The target was an archaeal GIY-YIG domain-containing protein, possibly just one domain of the full chain. Its binding site spanned loops and a short stretch of strand, with charged side chains beside a small hydrophobic patch.

Target sequence: MELLEDKMRVWLESAKFVKAIPGVYVLYNRNKDVIYIGESNNLEETFTKYVETEFEGNECKQKTQSYQREFTNNPKERQIQLIEEFKKQSGKLPSCNTEIALETH

Starting nanobody (VHH): QVQLQESGGGLVQAGGSLRLSCAASGSISSKNDMGWYRQAPGKQREFVAISYGDIINYAGSVKGRFTISRDNAKNTVYLQMNSLEPEDTAVYYCNVEYRNKDYWGQGTQVTVSA

Backbone model:
Amino acid sequence: MELLEDKMRVWLESAKFVKAIPGVYVLYNRNKDVIYIGESNNLEETFTKYVETEFEGNECKQKTQSYQREFTNNPKERQIQLIEEFKKQSGKLPSCNTEIALETH
Amino acid sequence: QVQLQESGGGLVQAGGSLRLSCAASGSISSKNDMGWYRQAPGKQREFVAISYGDIINYAGSVKGRFTISRDNAKNTVYLQMNSLEPEDTAVYYCNVEYRNKDYWGQGTQVTVSA
């Protein structure tokens, strides 16, 4: 299931070149399952941190193979809309969105 | 579908200034991001500055020294580079995203001597 109209982008090839613009992103595993729906006020800063720290040690997100992104000046609101749409279609949250509550800081 | 023409590179001493220009062909609007990237010898291409609607962002290493500006009527983006350092030496590339595809210029060389 592709949640965004963006093309599917290979993480290892293009994540480090994502534009420094506010937006939302959707992470996919090798099976093209949605594993995380995120938001950022600067996609480049967020993705650079993910690349440099292996997703800040988040083992769920480390399964990422591909992603989509969408630019918006209202990333938090757009993230909520996408999570609600995914929940209506699949009956559950993406696996890594639920694992945020299980992470230690 | 989009062609980019860069100009303004050259050799300058540390502490000096340069202004880069990049003119884009085609139907570019404020809804298309335009930006500057650079590649130094032996390094990967890195982000420098971007303009998207009212949003302007800079790489941390150039913030406060470089200023991106844009003339949407001329489909042209500029990069004013002040207080140049030898570490700014690179080929500078203009970029625009149009219909989900990135277009790149051929690059312009900036060389900053100590």

All structures and binding effects here came from calculation rather than experiment. Numbering runs sequentially along each chain, not by an antibody scheme.

At the start, binder Asp33 in CDR1 and Asn95 and Asp102 in CDR3 surrounded target Lys19. CDR2 covered the patch formed by target Ala20, Ile21, Pro22 and Phe71, while CDR3 also reached target Arg9 and Arg69. From the framework, Gln44 hydrogen-bonded to target Lys16 and Phe47 rested on target Ala20.

## Round 1

With p.Tyr52His + p.Asn100Thr + p.Asp102Glu, predicted affinity was far lower than at the start. Binder Tyr52 had covered target Ile21 and Phe71, Asn100 had hydrogen-bonded to target Arg9, and Asp102 had formed a salt bridge with target Lys19. Histidine offered less hydrophobic surface, a possible cost, but no reliable pose emerged to show the new contacts.

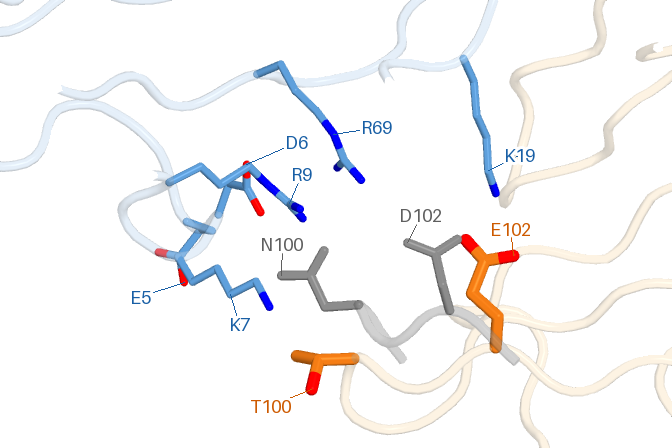
The swaps p.Asp102Glu + p.Asn100Thr near target Arg9, Lys19 and Arg69, with old side chains gray, new ones orange and target residues blue. Each close-up shows one of several predicted models, with close polar atoms joined by dashes; the description keeps to bonds found in a majority of the models.

## Round 2

The variant p.Asn32Asp + p.Asp33Tyr + p.Asp102Glu scored far below the running best, still the starting design. Binder Asn32 had no steady partner, but both aspartates had paired with target Lys19. Removing one carboxylate and lengthening the other side chain may have spoiled that arrangement, although the new complex was too uncertain to read.

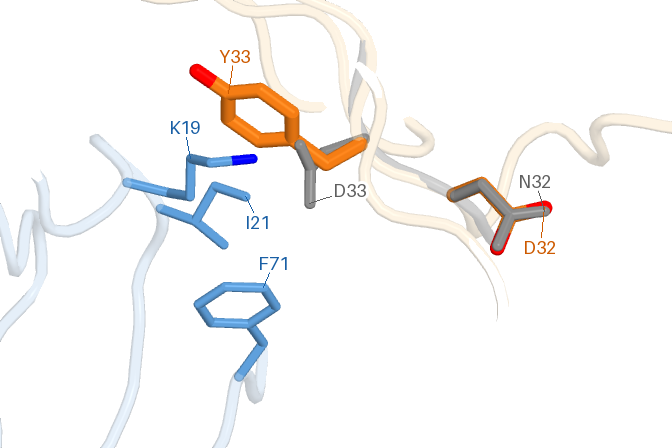
The swaps p.Asp33Tyr + p.Asn32Asp, overlaid on the earlier pose near target Lys19, Ile21 and Phe71.

## Round 3

The calculation disfavored p.Ile50Val + p.Tyr52Asn + p.Asn100His. Binder Ile50 had lain across target Lys19, Ala20 and Ile21, with Tyr52 extending that cover to target Phe71. Shrinking both probably thinned the packing, and the hydrogen bond to target Arg9 was also at risk. The variant could not be placed confidently.

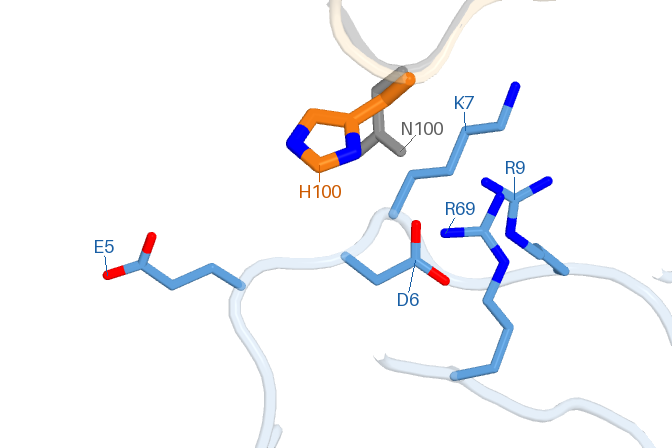
The swap p.Asn100His, overlaid on the earlier pose near target Asp6, Lys7 and Arg9.

## Round 4

The pair p.Ile55Trp + p.Glu97Gln underperformed badly in silico. Binder Ile55 had touched target Pro22 and Asn73, and Glu97 had formed a salt bridge with target Arg69. Without a dependable pose, the effects of added bulk and lost charge could not be separated.

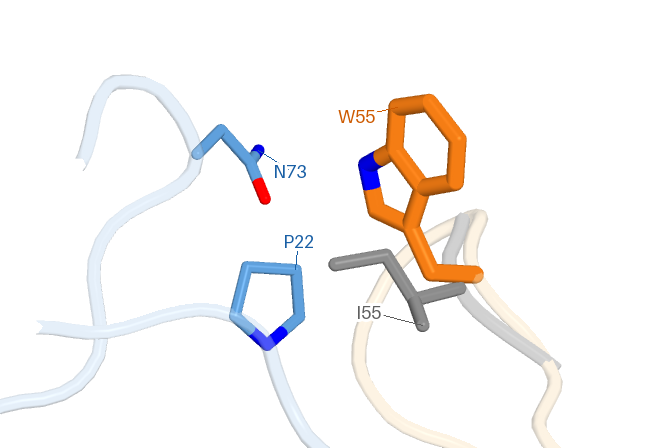
The swap p.Ile55Trp, overlaid on the earlier pose beside target Pro22 and Asn73.

## Round 5

Together, p.Ile55Pro + p.Asn100Tyr + p.Asp102Ala were computed to be strongly unfavorable. Alanine could not keep the salt bridge to target Lys19, proline may have distorted CDR2 beside target Pro22, and a large ring replaced the small partner of target Arg9. How the variant sat remained unclear.

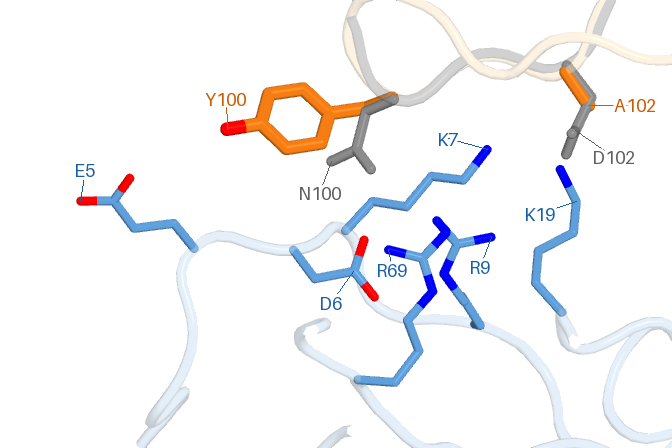
The swaps p.Asn100Tyr + p.Asp102Ala, overlaid on the earlier pose near target Arg9 and Lys19.

## Round 6

Predicted affinity was much lower for p.Asp33His + p.Ile55Leu + p.Glu97Tyr. These swaps removed acidic partners of target Lys19 and Arg69 and reshaped the side chain against target Pro22. Poorer charge matching was a plausible cause, though no trustworthy pose supported it.

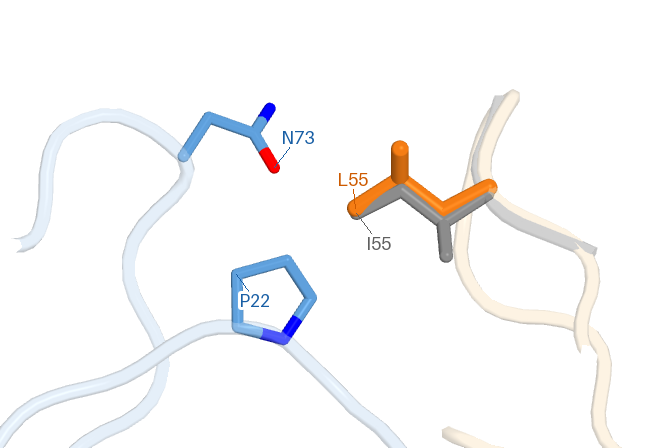
The swap p.Ile55Leu, overlaid on the earlier pose beside target Pro22 and Asn73.

## Round 7

The combination p.Ile50Tyr + p.Tyr52Trp + p.Glu97Tyr scored far below the running best. Both CDR2 side chains that had met target Ile21 grew, and the carboxylate facing target Arg69 disappeared. Crowding or lost charge could have been responsible, but the new geometry was uncertain.

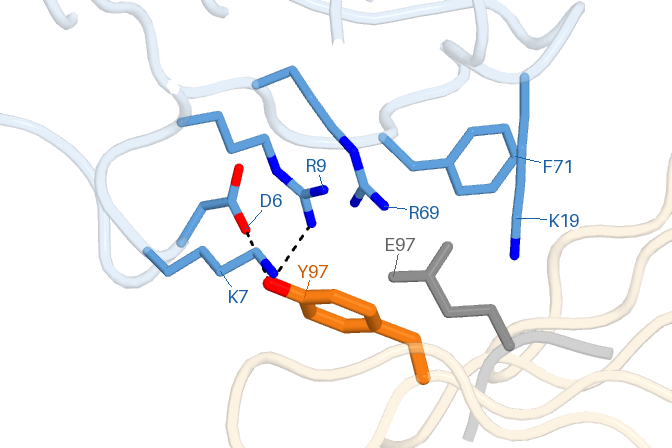
The swap p.Glu97Tyr near target Arg9, Lys19, Arg69 and Phe71.

## Round 8

In silico, p.Ile50Val + p.Asn57Thr underperformed the running best. Binder Asn57 in CDR2 had hydrogen-bonded to the backbone of target Ala20, a residue Ile50 also touched. The shorter replacements may have fallen out of reach of that loop; the model did not settle on a convincing placement.

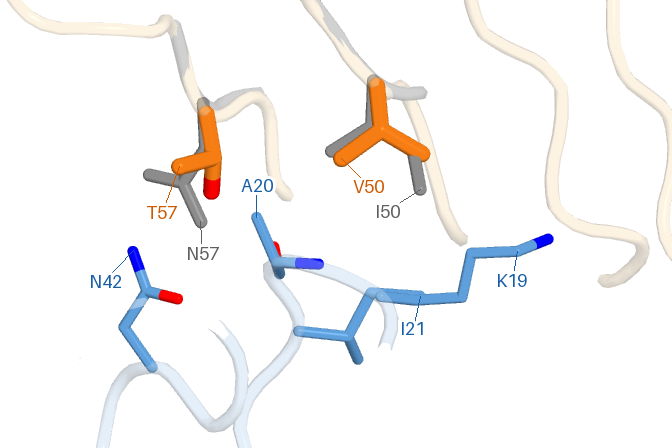
The swaps p.Ile50Val + p.Asn57Thr, overlaid on the earlier pose near target Lys19, Ala20 and Ile21.

## Round 9

The set p.Ile55Val + p.Glu97Asp + p.Asn100Arg was heavily disfavored by the calculation. Valine trimmed the side chain at target Pro22, aspartate had less reach toward target Arg69, and arginine put positive charge where the binder had met target Arg9. Repulsion was a reasonable guess, with no reliable pose to check it against.

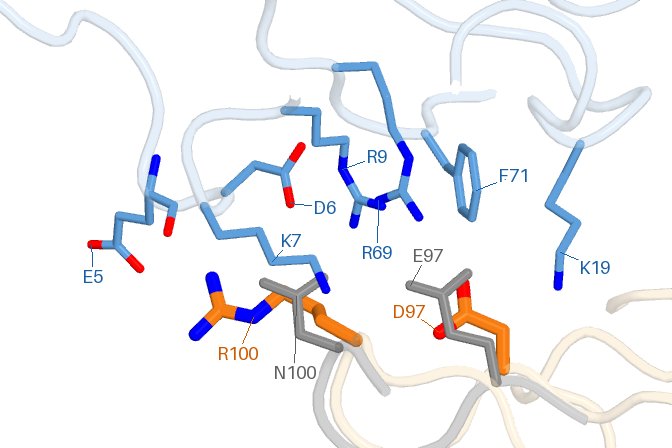
The swaps p.Asn100Arg + p.Glu97Asp, overlaid on the earlier pose near target Lys7, Arg9 and Arg69.

## Round 10

For p.Asp33Thr + p.Ile50Met + p.Asp102Phe, predicted affinity was far lower. All three original residues had contacted target Lys19, and neither of its acidic partners survived. That probably left its charge poorly compensated, although the new contacts could not be established.

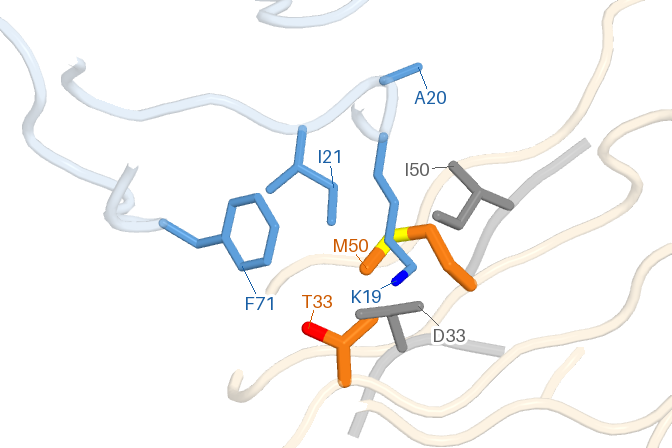
The swaps p.Asp33Thr + p.Ile50Met near target Lys19, Ala20, Ile21 and Phe71.

## Round 11

The swaps p.Ile55Phe + p.Asp102Trp were computed to be very unfavorable. Aromatic rings replaced an aliphatic contact with target Pro22 and a salt bridge with target Lys19. No credible pose resulted, and the extra hydrophobic surface apparently could not substitute for fit and charge.

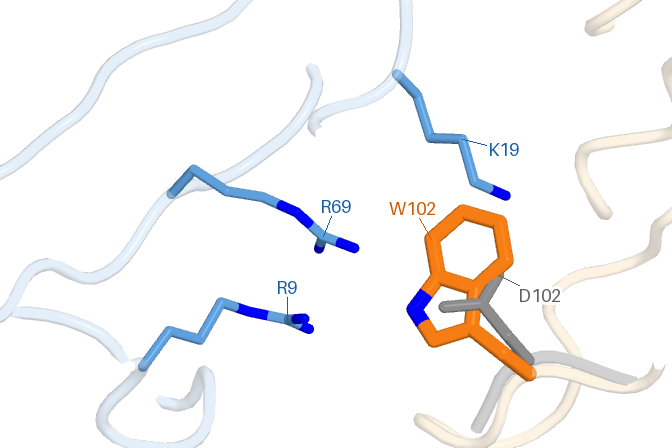
The swap p.Asp102Trp, overlaid on the earlier pose near target Arg9, Lys19 and Arg69.

## Round 12

Carrying p.Asp33Ser + p.Asn95Thr + p.Glu97Met, the binder scored far below the running best. It gave up acids that had paired with target Lys19 and Arg69, along with the amide that had hydrogen-bonded to that lysine. The polar network likely suffered, but the binding arrangement was unresolved.

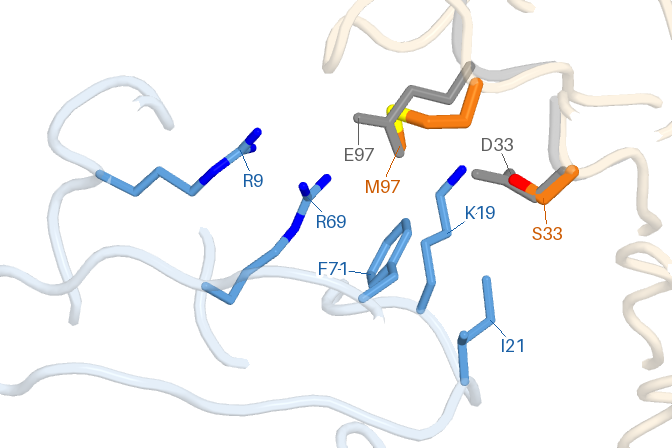
The swaps p.Glu97Met + p.Asp33Ser, overlaid on the earlier pose near target Lys19 and Arg69.

## Round 13

Predicted affinity was essentially unchanged by p.Asp33Phe + p.Glu97Gln + p.Asn100Asp, so the starting design stayed the running best. Two salt bridges vanished, and binder Asp100 found no steady partner in place of target Arg9. However, Phe33 packed against target Lys19, Ile21 and Phe71, and Gln97 leaned on target Lys19.

Binder Ile55 also gained target Phe71 and Thr72, and Asn57 gained target Pro22, while Tyr52 lost target Ile21. New packing seemed to offset the polar losses, so neither replaced acid was indispensable in this combination.

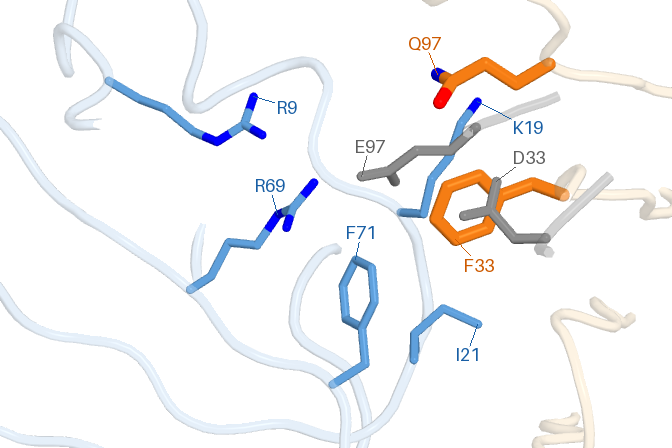
The swaps p.Asp33Phe + p.Glu97Gln near target Lys19, Ile21, Arg69 and Phe71.

## Round 14

The variant p.Tyr52Trp + p.Ile56Leu + p.Asn100Ser greatly outperformed the start in silico and became the running best. Binder Trp52 kept target Ile21 and Phe71 and added Thr72, while Leu56, like the isoleucine before it, made no lasting contact. At binder position 100, a backbone hydrogen bond with target Lys7 replaced the bond to Arg9. Binder Glu97 also came close to the like-charged target Asp6.

The broader indole may have covered the hydrophobic patch better, but no swap was isolated, and Trp52 had also appeared in the unfavorable round 7.

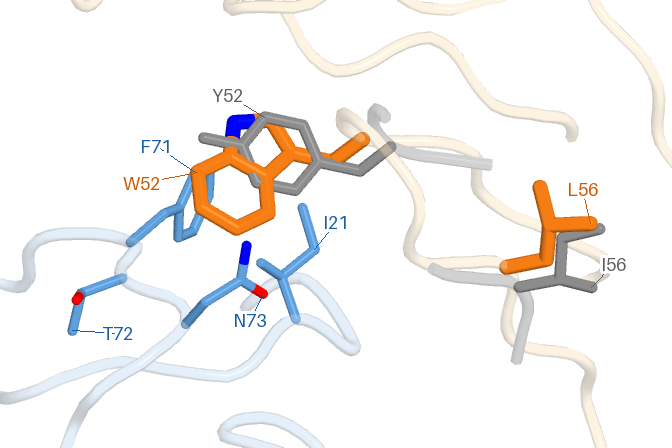
The swaps p.Tyr52Trp + p.Ile56Leu near target Ile21, Phe71, Thr72 and Asn73.

## Round 15

Adding p.Asp33Ala + p.Lys101Glu was favored by the calculation, and both swaps were carried forward. Binder Asp33 had packed against target Lys19 and Ile21 and paired with the lysine's charge; alanine only grazed those two and Phe71. In CDR3, Lys101 had lacked a steady partner, whereas Glu101 formed a salt bridge with target Lys7.

Binder Glu97 gained packing against target Lys19 but lost a salt bridge to Arg9, and Ser100 lost its backbone bond with target Lys7. Reversing the charge beside that lysine plausibly outweighed these losses, though alanine may also have helped by sparing the cost of burying an acid.

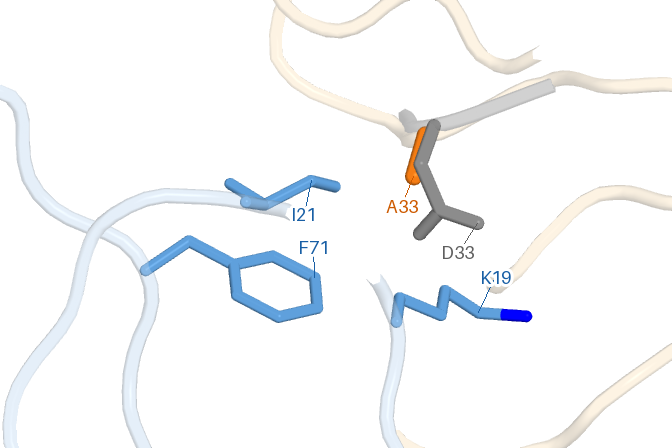
The swap p.Asp33Ala near target Lys19, Ile21 and Phe71.

## Round 16

The set p.Ile50Thr + p.Asn57Asp + p.Asn95Tyr scored far below the new running best. The original residues had held the target loop from Lys19 to Ile21 through packing and two hydrogen bonds. Now the binder sat differently: Thr50 had no stable contact, Asp57 paired with target Lys32, and Tyr95 lay against target Lys7. The new salt bridge apparently did not make up for losing that hold.

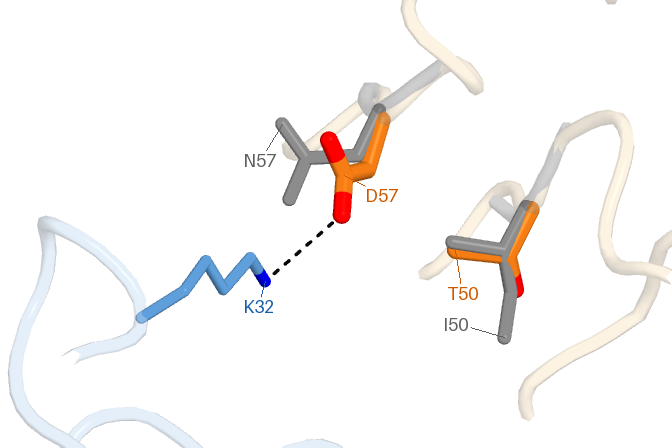
The swaps p.Ile50Thr + p.Asn57Asp near target Lys32, with the old binder overlaid on the new pose.

## Round 17

With p.Ile55Leu + p.Asn95Met, predicted affinity was much lower. Binder Leu55 kept target Pro22 and added Ile21, but Met95 merely packed against target Lys19, where asparagine had made a hydrogen bond. Packing also disappeared between binder Glu97 and target Lys19, and between binder Ser100 and target Lys7. One likely cost was giving the Lys19 ammonium group a greasy neighbor in place of a polar one.

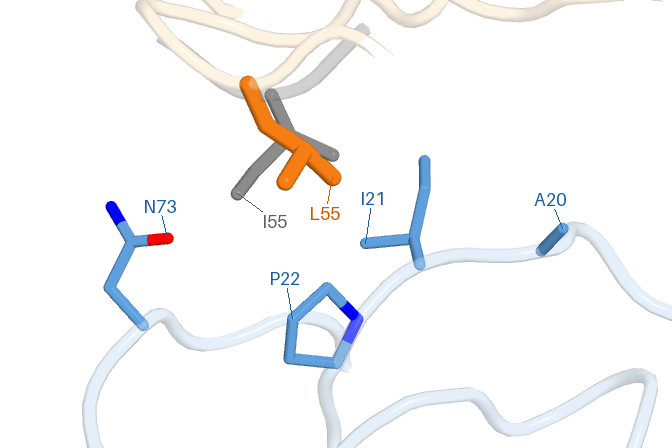
The swap p.Ile55Leu near target Ile21, Pro22 and Asn73.

## Round 18

The calculation strongly disfavored p.Ile55Val + p.Glu97Phe. Binder Val55 still met target Pro22. Phe97 packed against target Lys19, Arg69 and Phe71 but could not retain the salt bridge to Arg69. Binder Tyr37 gained a hydrogen bond to target Lys19, while Ser100 lost its hydrogen bond to target Asp6 and its packing against Lys7. The contacts suggested that a ring suited this basic cluster poorly.

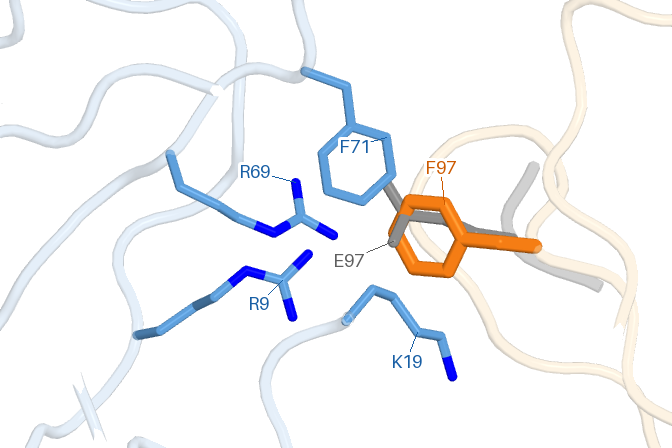
The swap p.Glu97Phe near target Arg9, Lys19, Arg69 and Phe71.

## Round 19

The combination p.Gly53Gln + p.Ile55Val + p.Tyr98Lys scored above the running best and replaced it. In CDR2, Gln53 brushed target Asn73, where glycine had made no steady contact, and Val55 stayed on target Pro22. CDR3 position 98 had no regular partner before or after.

The gain may have come indirectly, since binder Asp54 now hydrogen-bonded to target Asn73 and Glu97 added salt bridges with target Arg9 and Lys19. Tolerance of Val55 here also pointed to Phe97 as the likelier problem in round 18.

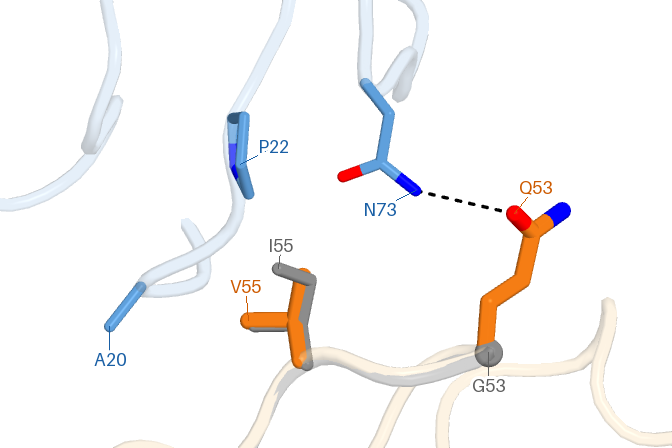
The swaps p.Ile55Val + p.Gly53Gln near target Ala20, Pro22 and Asn73.

## What the predictions favored

The best design overall came from round 19: QVQLQESGGGLVQAGGSLRLSCAASGSISSKNAMGWYRQAPGKQREFVAISWQDVLNYAGSVKGRFTISRDNAKNTVYLQMNSLEPEDTAVYYCNVEKRSEDYWGQGTQVTVSA

It carried p.Asp33Ala + p.Tyr52Trp + p.Gly53Gln + p.Ile55Val + p.Ile56Leu + p.Tyr98Lys + p.Asn100Ser + p.Lys101Glu. Its predicted affinity was far higher than the starting design's, and its interface was modelled with confidence.

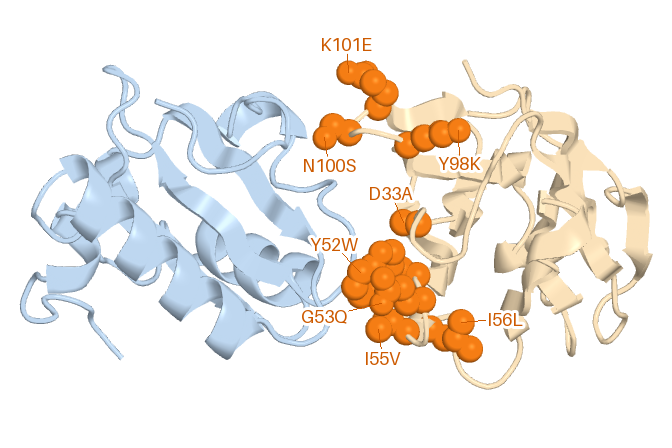
The final complex, with the target pale blue, the binder pale orange and side chains that differ from the start as orange spheres.

The predictions favored acidic and polar partners for the target's basic residues: binder Asn95 and Asp102 at target Lys19, Glu97 among target Arg9, Lys19 and Arg69, and Glu101 at target Lys7. Small, polar Ser100 fitted beside target Asp6, Lys7 and Arg9. Binder position 33 did not require an acid.

On the hydrophobic patch, they favored binder Phe47 and Ile50 at target Ala20, a broad aromatic at position 52 over target Ile21 and Phe71, and a compact branched residue at position 55 against target Pro22. Hydrogen bonds from binder Asn57 to the target Ala20 backbone and from Asp54 to target Asn73 bordered that packing.

Because swaps always came in groups, these preferences remained inferences. The calculations argued against replacing binder Ile50, Asn57, Asn95 or Asp102, against bulky rings at positions 55 and 97, and against removing charge partners without making compensating contacts.